Mutating a nanobody against an Afipia carboxidovorans DUF2019 protein

The target was the DUF2019 domain-containing protein from Afipia carboxidovorans: MNALQNMTVEELVQLFSEITAKQGDALRHYKIQQYKKLFAQMMGVANELKSRPGDQRRALMVLYEHPLPKVRLMAAHMTLALAYPAARAVIQNIVDKKEWPFAGDAGMTLDNLDSGFYKPT

The starting binder was a nanobody, numbered here sequentially along its chain: QVQLVESGGGLVQAGGSLRLSCTASGRIFSGYVMAWFRQAPGKERDRVSAIIWMGGDTWYHDSVKGRFTISRDNAKNTVYLQMNSLKPEDTAVYYCAAARGGGRYNAEEYDYWGQGTQVTVSS

A model of the two together, with the target as the first chain:
């Protein structure tokens, strides 16, 4: 809450990468309750970035080249409304390279973008 | 290695409901996409719905949105398709399928298949 408001954009980006890396580990080990908590924490960081002048989620684009696919995937999710072609390309690359175990999630994201069910904001 | 077995098909009148089940033998990993396909006579297999095994995100073909619901029970290694407000055009063999590598719409992307269960909707 107040702690996020006191963090710099760079600190929030680093925290985002740490949370989403832990999400990947939780999914690999079937830790569903841990994953749910991490998802809520990730959304808290993304919402703080979004609330700052100019929508600072754009800063998450530095994570497009992160070595862990879950980090890249979630950074792309949060930036689809801001940088659609670049964010979509990140997601497509995970699908094309079949990056286990997140290629399915990436494909589902593309499916729901294509159908119009997922409308990034 | 995963083996998939469907059940729950049958004959139903238009407007009726059926619930399909797909039970897996063997381990389904968190990254698998589980899907229902259907194939009507003379048609190709079309993806009806899909679910991410662990995370639970879903997708529905436009022709079934609002009428069909996909779900899963991870403890029972089972995927369900609840089919409500059935129409004659829903008549098809329904297949359960699983993809390890991010399967989307194309049947060739799915690694494991069930034998199929017939659904017939009479007018």

All structures and binding effects were predicted rather than measured, so experiments might tell a different story.

Candidate 1. The mutation R104K, in the binder's CDR3, brought a large predicted loss. In the starting design, our first template, the arginine lay against target G107 and L110 and formed salt bridges with target D111 and D114, despite the like charge of target R88 nearby. With lysine, the binder could not be placed reliably. Since the charge was preserved, arginine's longer reach and flat, hydrogen-bonding guanidinium group probably mattered.

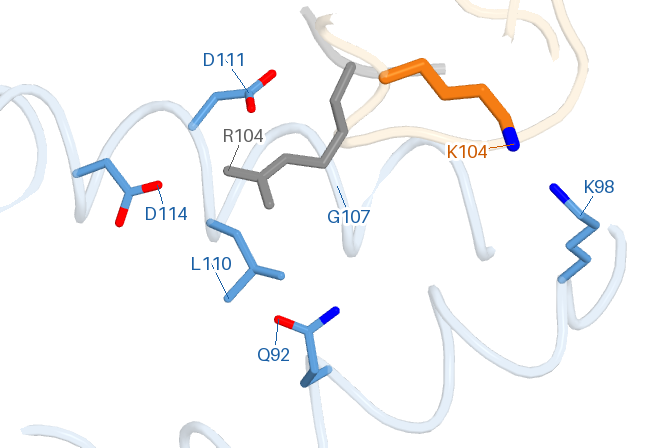
R104K overlaid on the template's pose, with the old side chain in gray, the new one in orange and target residues, including G107, L110, D111 and D114, in blue. Here and below, any dashes link polar atoms that lie close in one sampled model; a bond that most other predictions lack is treated as absent in the text.

Candidate 2. G55P, in CDR2, was predicted to improve binding. The glycine had made no steady contact, whereas the proline ring rested against target L27 and Y35. Proline offers nonpolar surface and restricts the backbone, so it may have both covered this hydrophobic patch and steadied the loop. This candidate became the template.

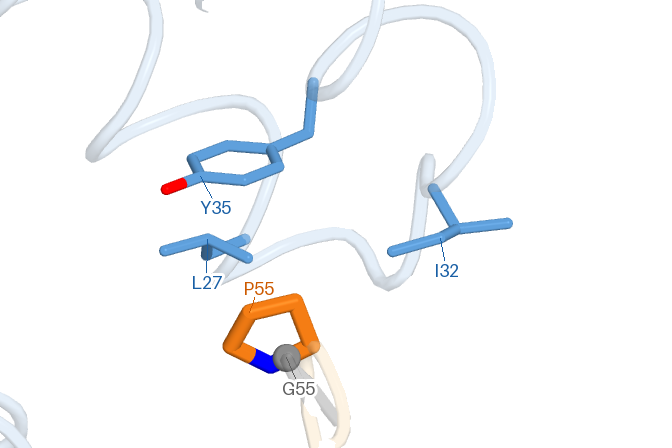
G55P with target L27, I32 and Y35.

Candidate 3. With R104S in CDR3, the modelled interface deteriorated sharply. No dependable binding pose emerged, and the template was kept. Serine is short and neutral, and presumably could replace neither the arginine's salt bridges to target D111 and D114 nor its packing along the same helix.

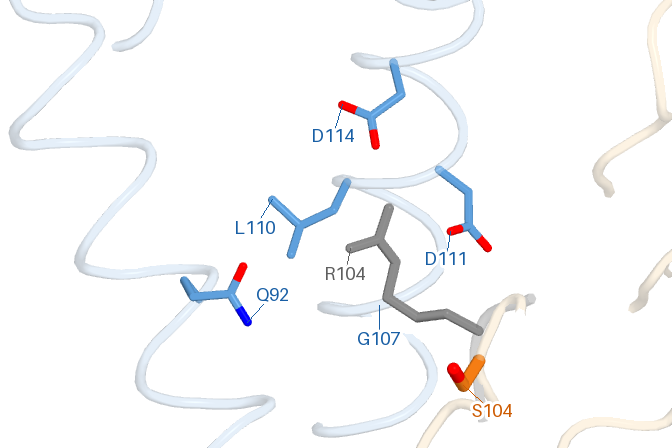
R104S overlaid on the template's pose, near target G107, L110, D111 and D114.

Candidate 4. For R104Y+Y105L+E109D, all in CDR3, the predicted effect was strongly negative. In the template, binder R104 paired with the target's aspartates, binder Y105 hydrogen-bonded to target D111, and binder E109 formed a salt bridge with target K98. The mutations removed a positive charge, removed a hydroxyl and shortened an acidic side chain, leaving the pose uncertain. Losing the arginine was the likeliest cause, given the earlier candidates, though the other mutations may have contributed.

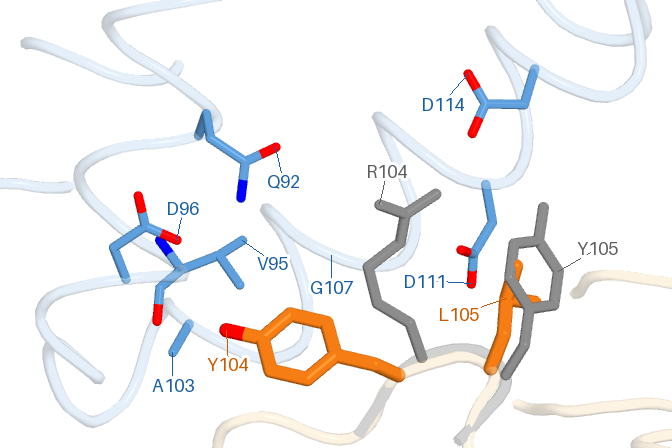
R104Y+Y105L overlaid on the template's pose, with target residues including V95, G107, D111 and D114.

Candidate 5. S30G, in CDR1, gave a predicted gain and was carried forward. Glycine kept the backbone hydrogen bond to target Y30 but gave up serine's packing against that residue, and binder I52 and W59 lost their contacts with target M108. These losses did not explain the gain. Glycine's backbone freedom might have suited the loop, but that was only a guess.

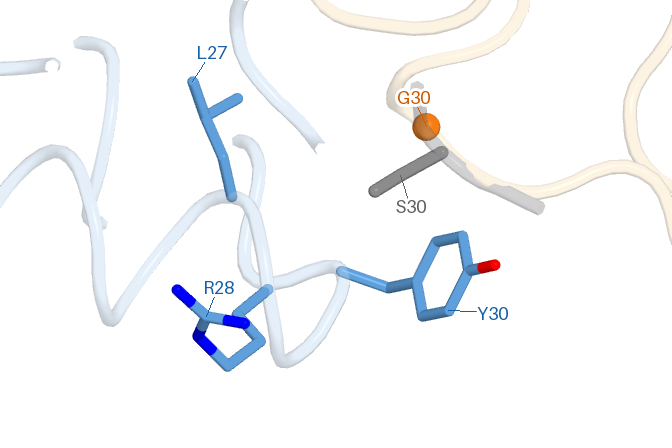
S30G with target L27, R28 and Y30.

Candidate 6. With I52L+D57Y+Y105L, the modelled interface improved, giving a new template. In CDR2, L52 retained isoleucine's contact with target G104 and also reached target D105. Binder D57 had been close to that same negative D105, and the neutral tyrosine instead hydrogen-bonded to target Y35. In CDR3, L105 lost the hydrogen bond to target D111 and only grazed it, while binder V33 and W59 picked up contacts with target M108. Relief of charge repulsion was a plausible reason for the gain, but none of these mutations was tested alone.

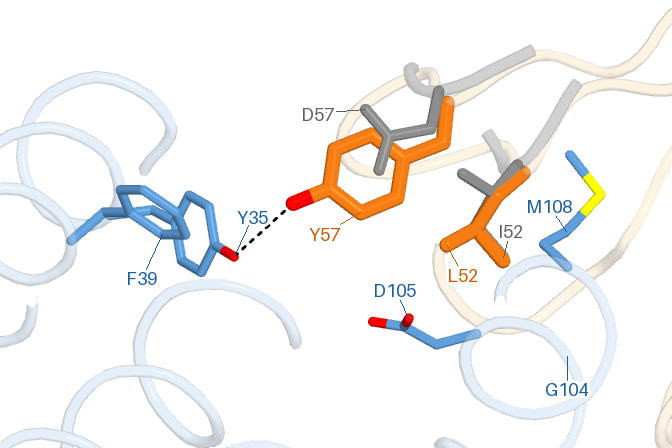
I52L+D57Y with target Y35, F39, G104, D105 and M108.

Candidate 7. The predicted effect of F29Q+G30S+A99T was positive, and all three mutations entered the template. In CDR1, Q29 lay against target W100, as the phenylalanine had. The restored S30 kept the backbone hydrogen bond to target Y30, packed against that residue and added a hydrogen bond to the backbone of target L27. Position 99 in CDR3 had no stable contact before or after. Binder framework residue N74 now met target Y30, while binder V33 lost target M108 and binder E109 lost its salt bridge to target K98. Because removing the serine had helped earlier, its return could not simply be credited with this gain.

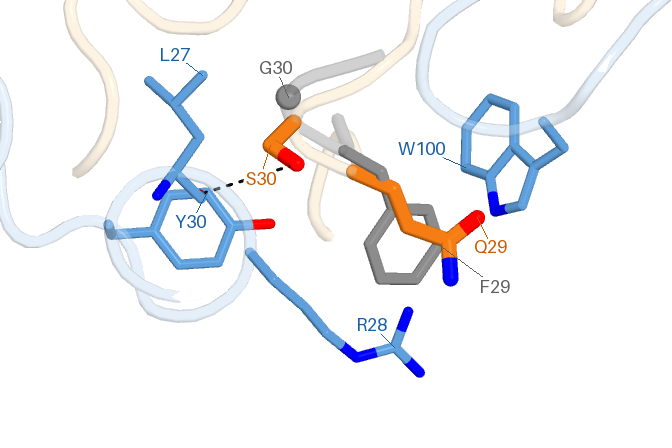
F29Q+G30S with target L27, R28, Y30 and W100.

Candidate 8. R104E was predicted to impair binding severely. It reversed the charge of the CDR3 residue that had paired with target D111 and D114, and the binder had no reliable placement. A glutamate there would be expected to repel both aspartates, and the nearby positive R88 of the target apparently offered too little compensation.

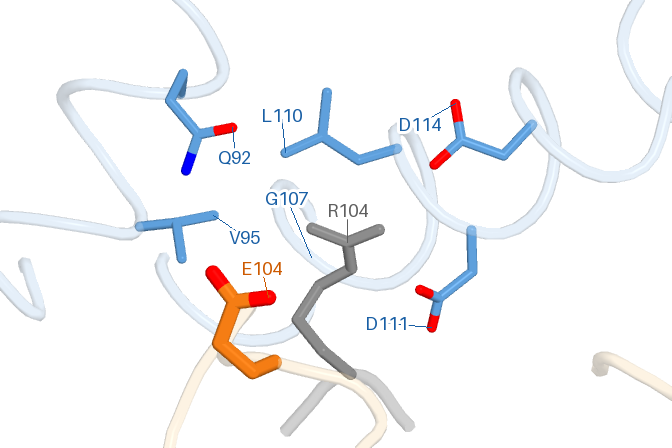
R104E overlaid on the template's pose, near target G107, L110, D111 and D114.

Candidate 9. T58E, in CDR2, produced a predicted loss and was not kept. The hydrogen bond to target N112 survived, since it came from the binder's backbone. Binder V33 and A50 gained contacts with target M108, and binder Y57 with target D105, while binder N74 lost target Y30. These shifts gave no clear explanation, although an added negative charge may have been unwelcome on a binder facing an aspartate-rich helix.

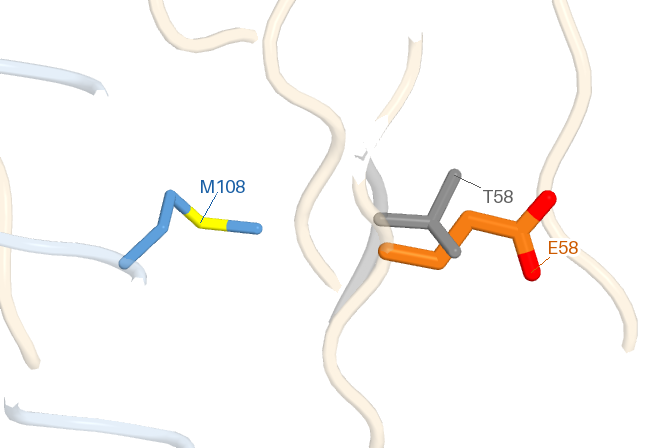
T58E with target M108.

Candidate 10. A large predicted loss followed R104L in CDR3. The arginine had lain along target G107, L110 and D111, and with leucine no trustworthy pose was found. Leucine can supply nonpolar packing but no salt bridges, which suggested that hydrophobic contact alone was not enough at this site.

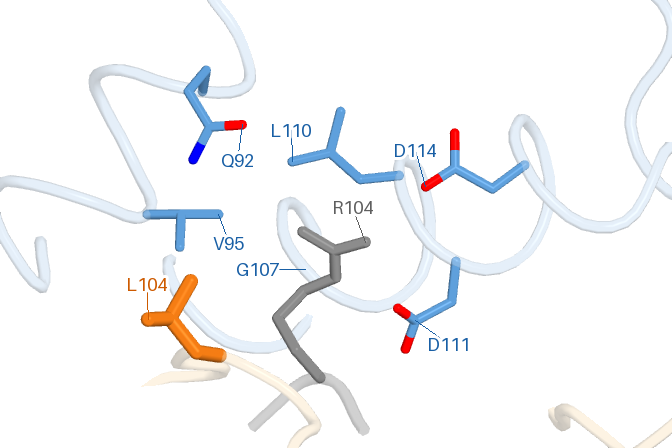
R104L overlaid on the template's pose, near target G107, L110, D111 and D114.

Candidate 11. With G31S in CDR1, the modelled interface deteriorated. The glycine had only brushed target W100, P101 and G104, and serine made fuller contact with the first two. New contacts also appeared with target L27, D105 and M108. However, binder R27 lost its packing against target Y30, binder I28 lost its backbone hydrogen bond to that residue, and binder L52 left target G104. Even a small side chain seemed to nudge the loop out of place, and the template kept its glycine.

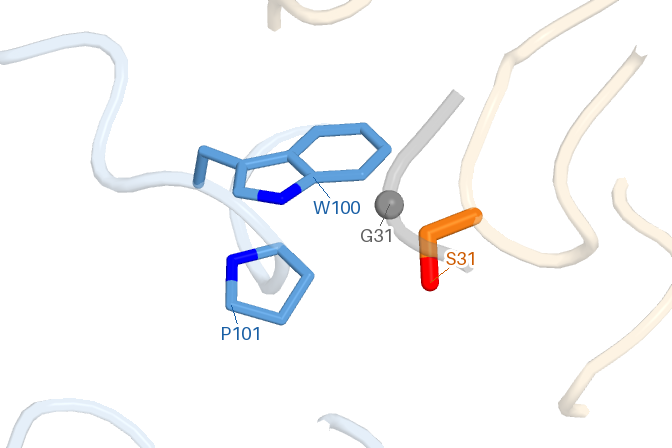
G31S with target W100 and P101.

Candidate 12. R100K, in CDR3, left predicted binding essentially unchanged, and the template stayed as it was. Lysine rested against target W100 just as arginine had. Both have a long aliphatic stem and a positive tip, either of which can suit an indole ring, so this contact apparently did not need the guanidinium group.

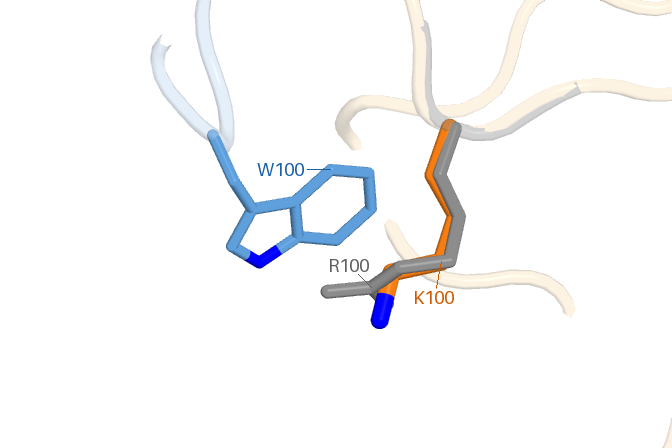
R100K with target W100.

Candidate 13. Q29L+P55Y+G102D, with a mutation in each CDR, had a strongly negative predicted effect. Binder L29 still touched target W100. Binder Y55 kept proline's contacts with target L27 and Y35 and added a hydrogen bond to target D105. Binder D102 pressed against target V95 and A103, where glycine had only skimmed the surface. Although contacts with target L27 and M108 were gained elsewhere, binder Y57 lost its hydrogen bond to target Y35, and binder L52 and N74 lost target G104 and Y30, respectively. A carboxylate against nonpolar residues, or a bulky ring rearranging CDR2, could have been responsible, but the two could not be separated.

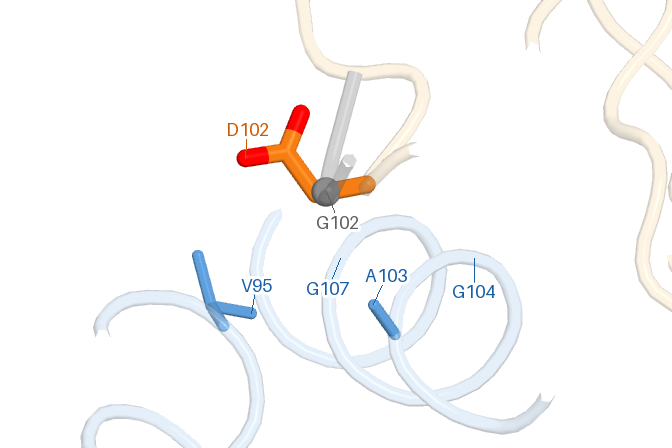
G102D with target V95, A103, G104 and G107.

Candidate 14. Q29R+S30Q+I51M was predicted to impair binding. In CDR1, position 29 switched from target W100 to target Y30. Binder Q30 hydrogen-bonded to the backbone of target L27 and R28 and lay against target L27 and Y30, but its own backbone now bonded to target W100 instead of Y30. Position 51 in CDR2 remained at the fringe of target M108, which binder V33 and Y57 now contacted. Meanwhile, binder R27 and I28 lost their hold on target Y30, and binder Y32 lost target W100. The combination seemed to shift CDR1 into a less favorable position, and it was dropped.

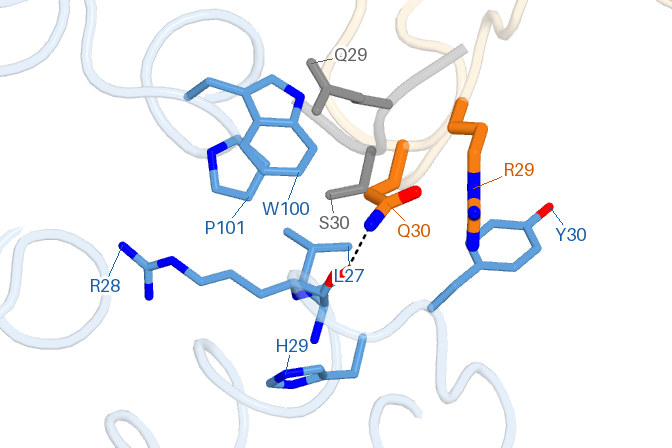
Q29R+S30Q with target L27, R28, H29, Y30, W100 and P101.

Candidate 15. G31L made the modelled interface deteriorate greatly. Where the CDR1 glycine had made only glancing contact, leucine engaged target L27, W100, P101 and F102, and binder V33 and A50 reached target M108. Yet the backbone hydrogen bond from binder I28 to target Y30 disappeared again, and binder M54 and P55 lost target Y30 and L27, respectively. Leucine fared worse than serine had, consistent with a tight space in which added bulk displaced neighboring contacts.

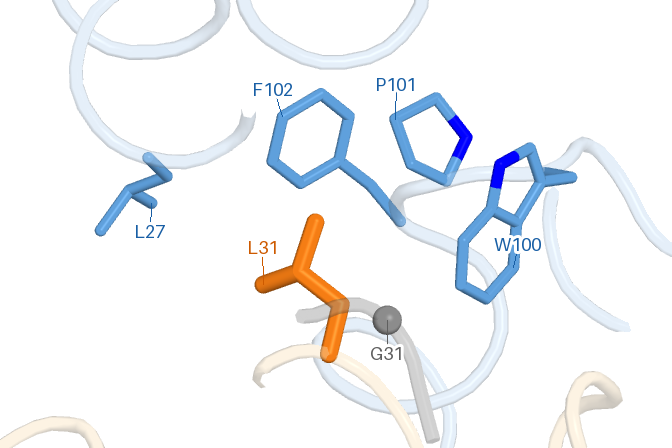
G31L with target L27, W100, P101 and F102.

Candidate 16. A50D+I51M+R100K led to a large predicted loss. In the template, CDR2 residues A50 and I51 had scarcely touched target M108, and CDR3 residue R100 had rested on target W100. The new pose was too uncertain to assign contacts. R100K had been neutral alone, so suspicion fell on the other mutations, particularly the charge that A50D introduced near a nonpolar methionine. I51M had also appeared in another unfavorable combination, however, and could not be excluded.

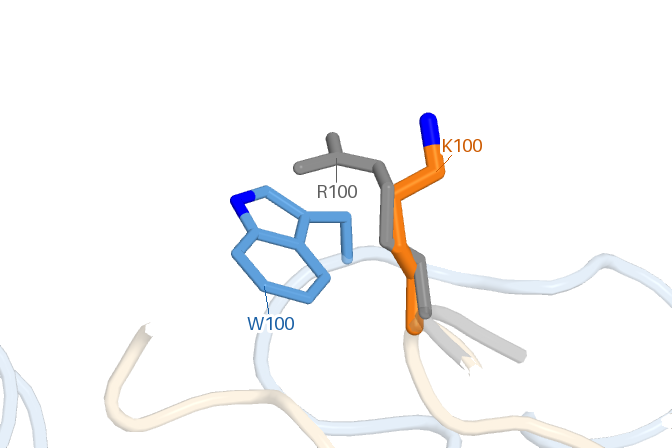
R100K overlaid on the template's pose, with target W100.

The best design was candidate 7, which showed a large predicted gain over the start. It carried F29Q+I52L+G55P+D57Y+A99T+Y105L, with position 30 back at its original serine.

Its sequence was: QVQLVESGGGLVQAGGSLRLSCTASGRIQSGYVMAWFRQAPGKERDRVSAILWMPGYTWYHDSVKGRFTISRDNAKNTVYLQMNSLKPEDTAVYYCAATRGGGRLNAEEYDYWGQGTQVTVSS

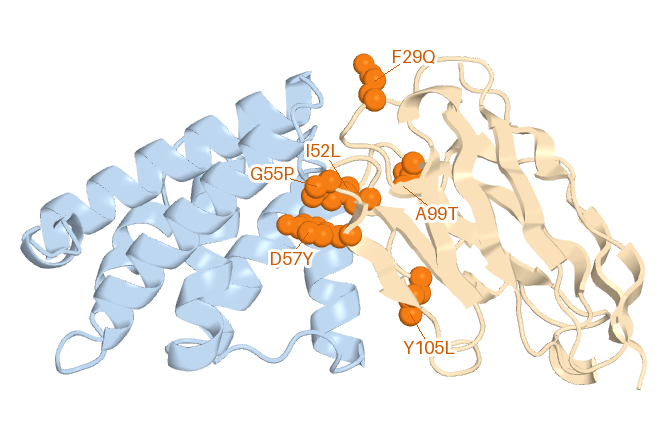
The whole final complex, with the target in pale blue, the binder in pale orange and the side chains that differ from the start as orange spheres.

Above all, the predictions favored arginine at binder position 104, lying along the target helix and pairing with its D111 and D114. Every replacement tried, even lysine, came with a large predicted loss. Binder R47 and W59 also engaged target D111, and the backbones of binder T58 and G101 hydrogen-bonded to target N112 and G104.

In CDR2, the predictions favored a compact, nonpolar proline at 55 against target L27 and Y35. As part of a combination, they also favored leucine at 52 and a neutral, hydrogen-bonding tyrosine at 57. In CDR1, they favored glycine at 31 and a loop that kept its backbone hydrogen bonds to target Y30. Target W100 was covered by binder Q29, Y32 and a long basic residue at 100, where arginine and lysine served about equally well.

The things to avoid were replacing binder R104, adding bulk at binder position 31 and, less certainly, placing acidic side chains at binder positions 50, 57, 58 or 102, of which only 58 was tested alone. The predictions generally favored side chains that fitted the existing pose over larger ones that gained contacts at their neighbors' expense.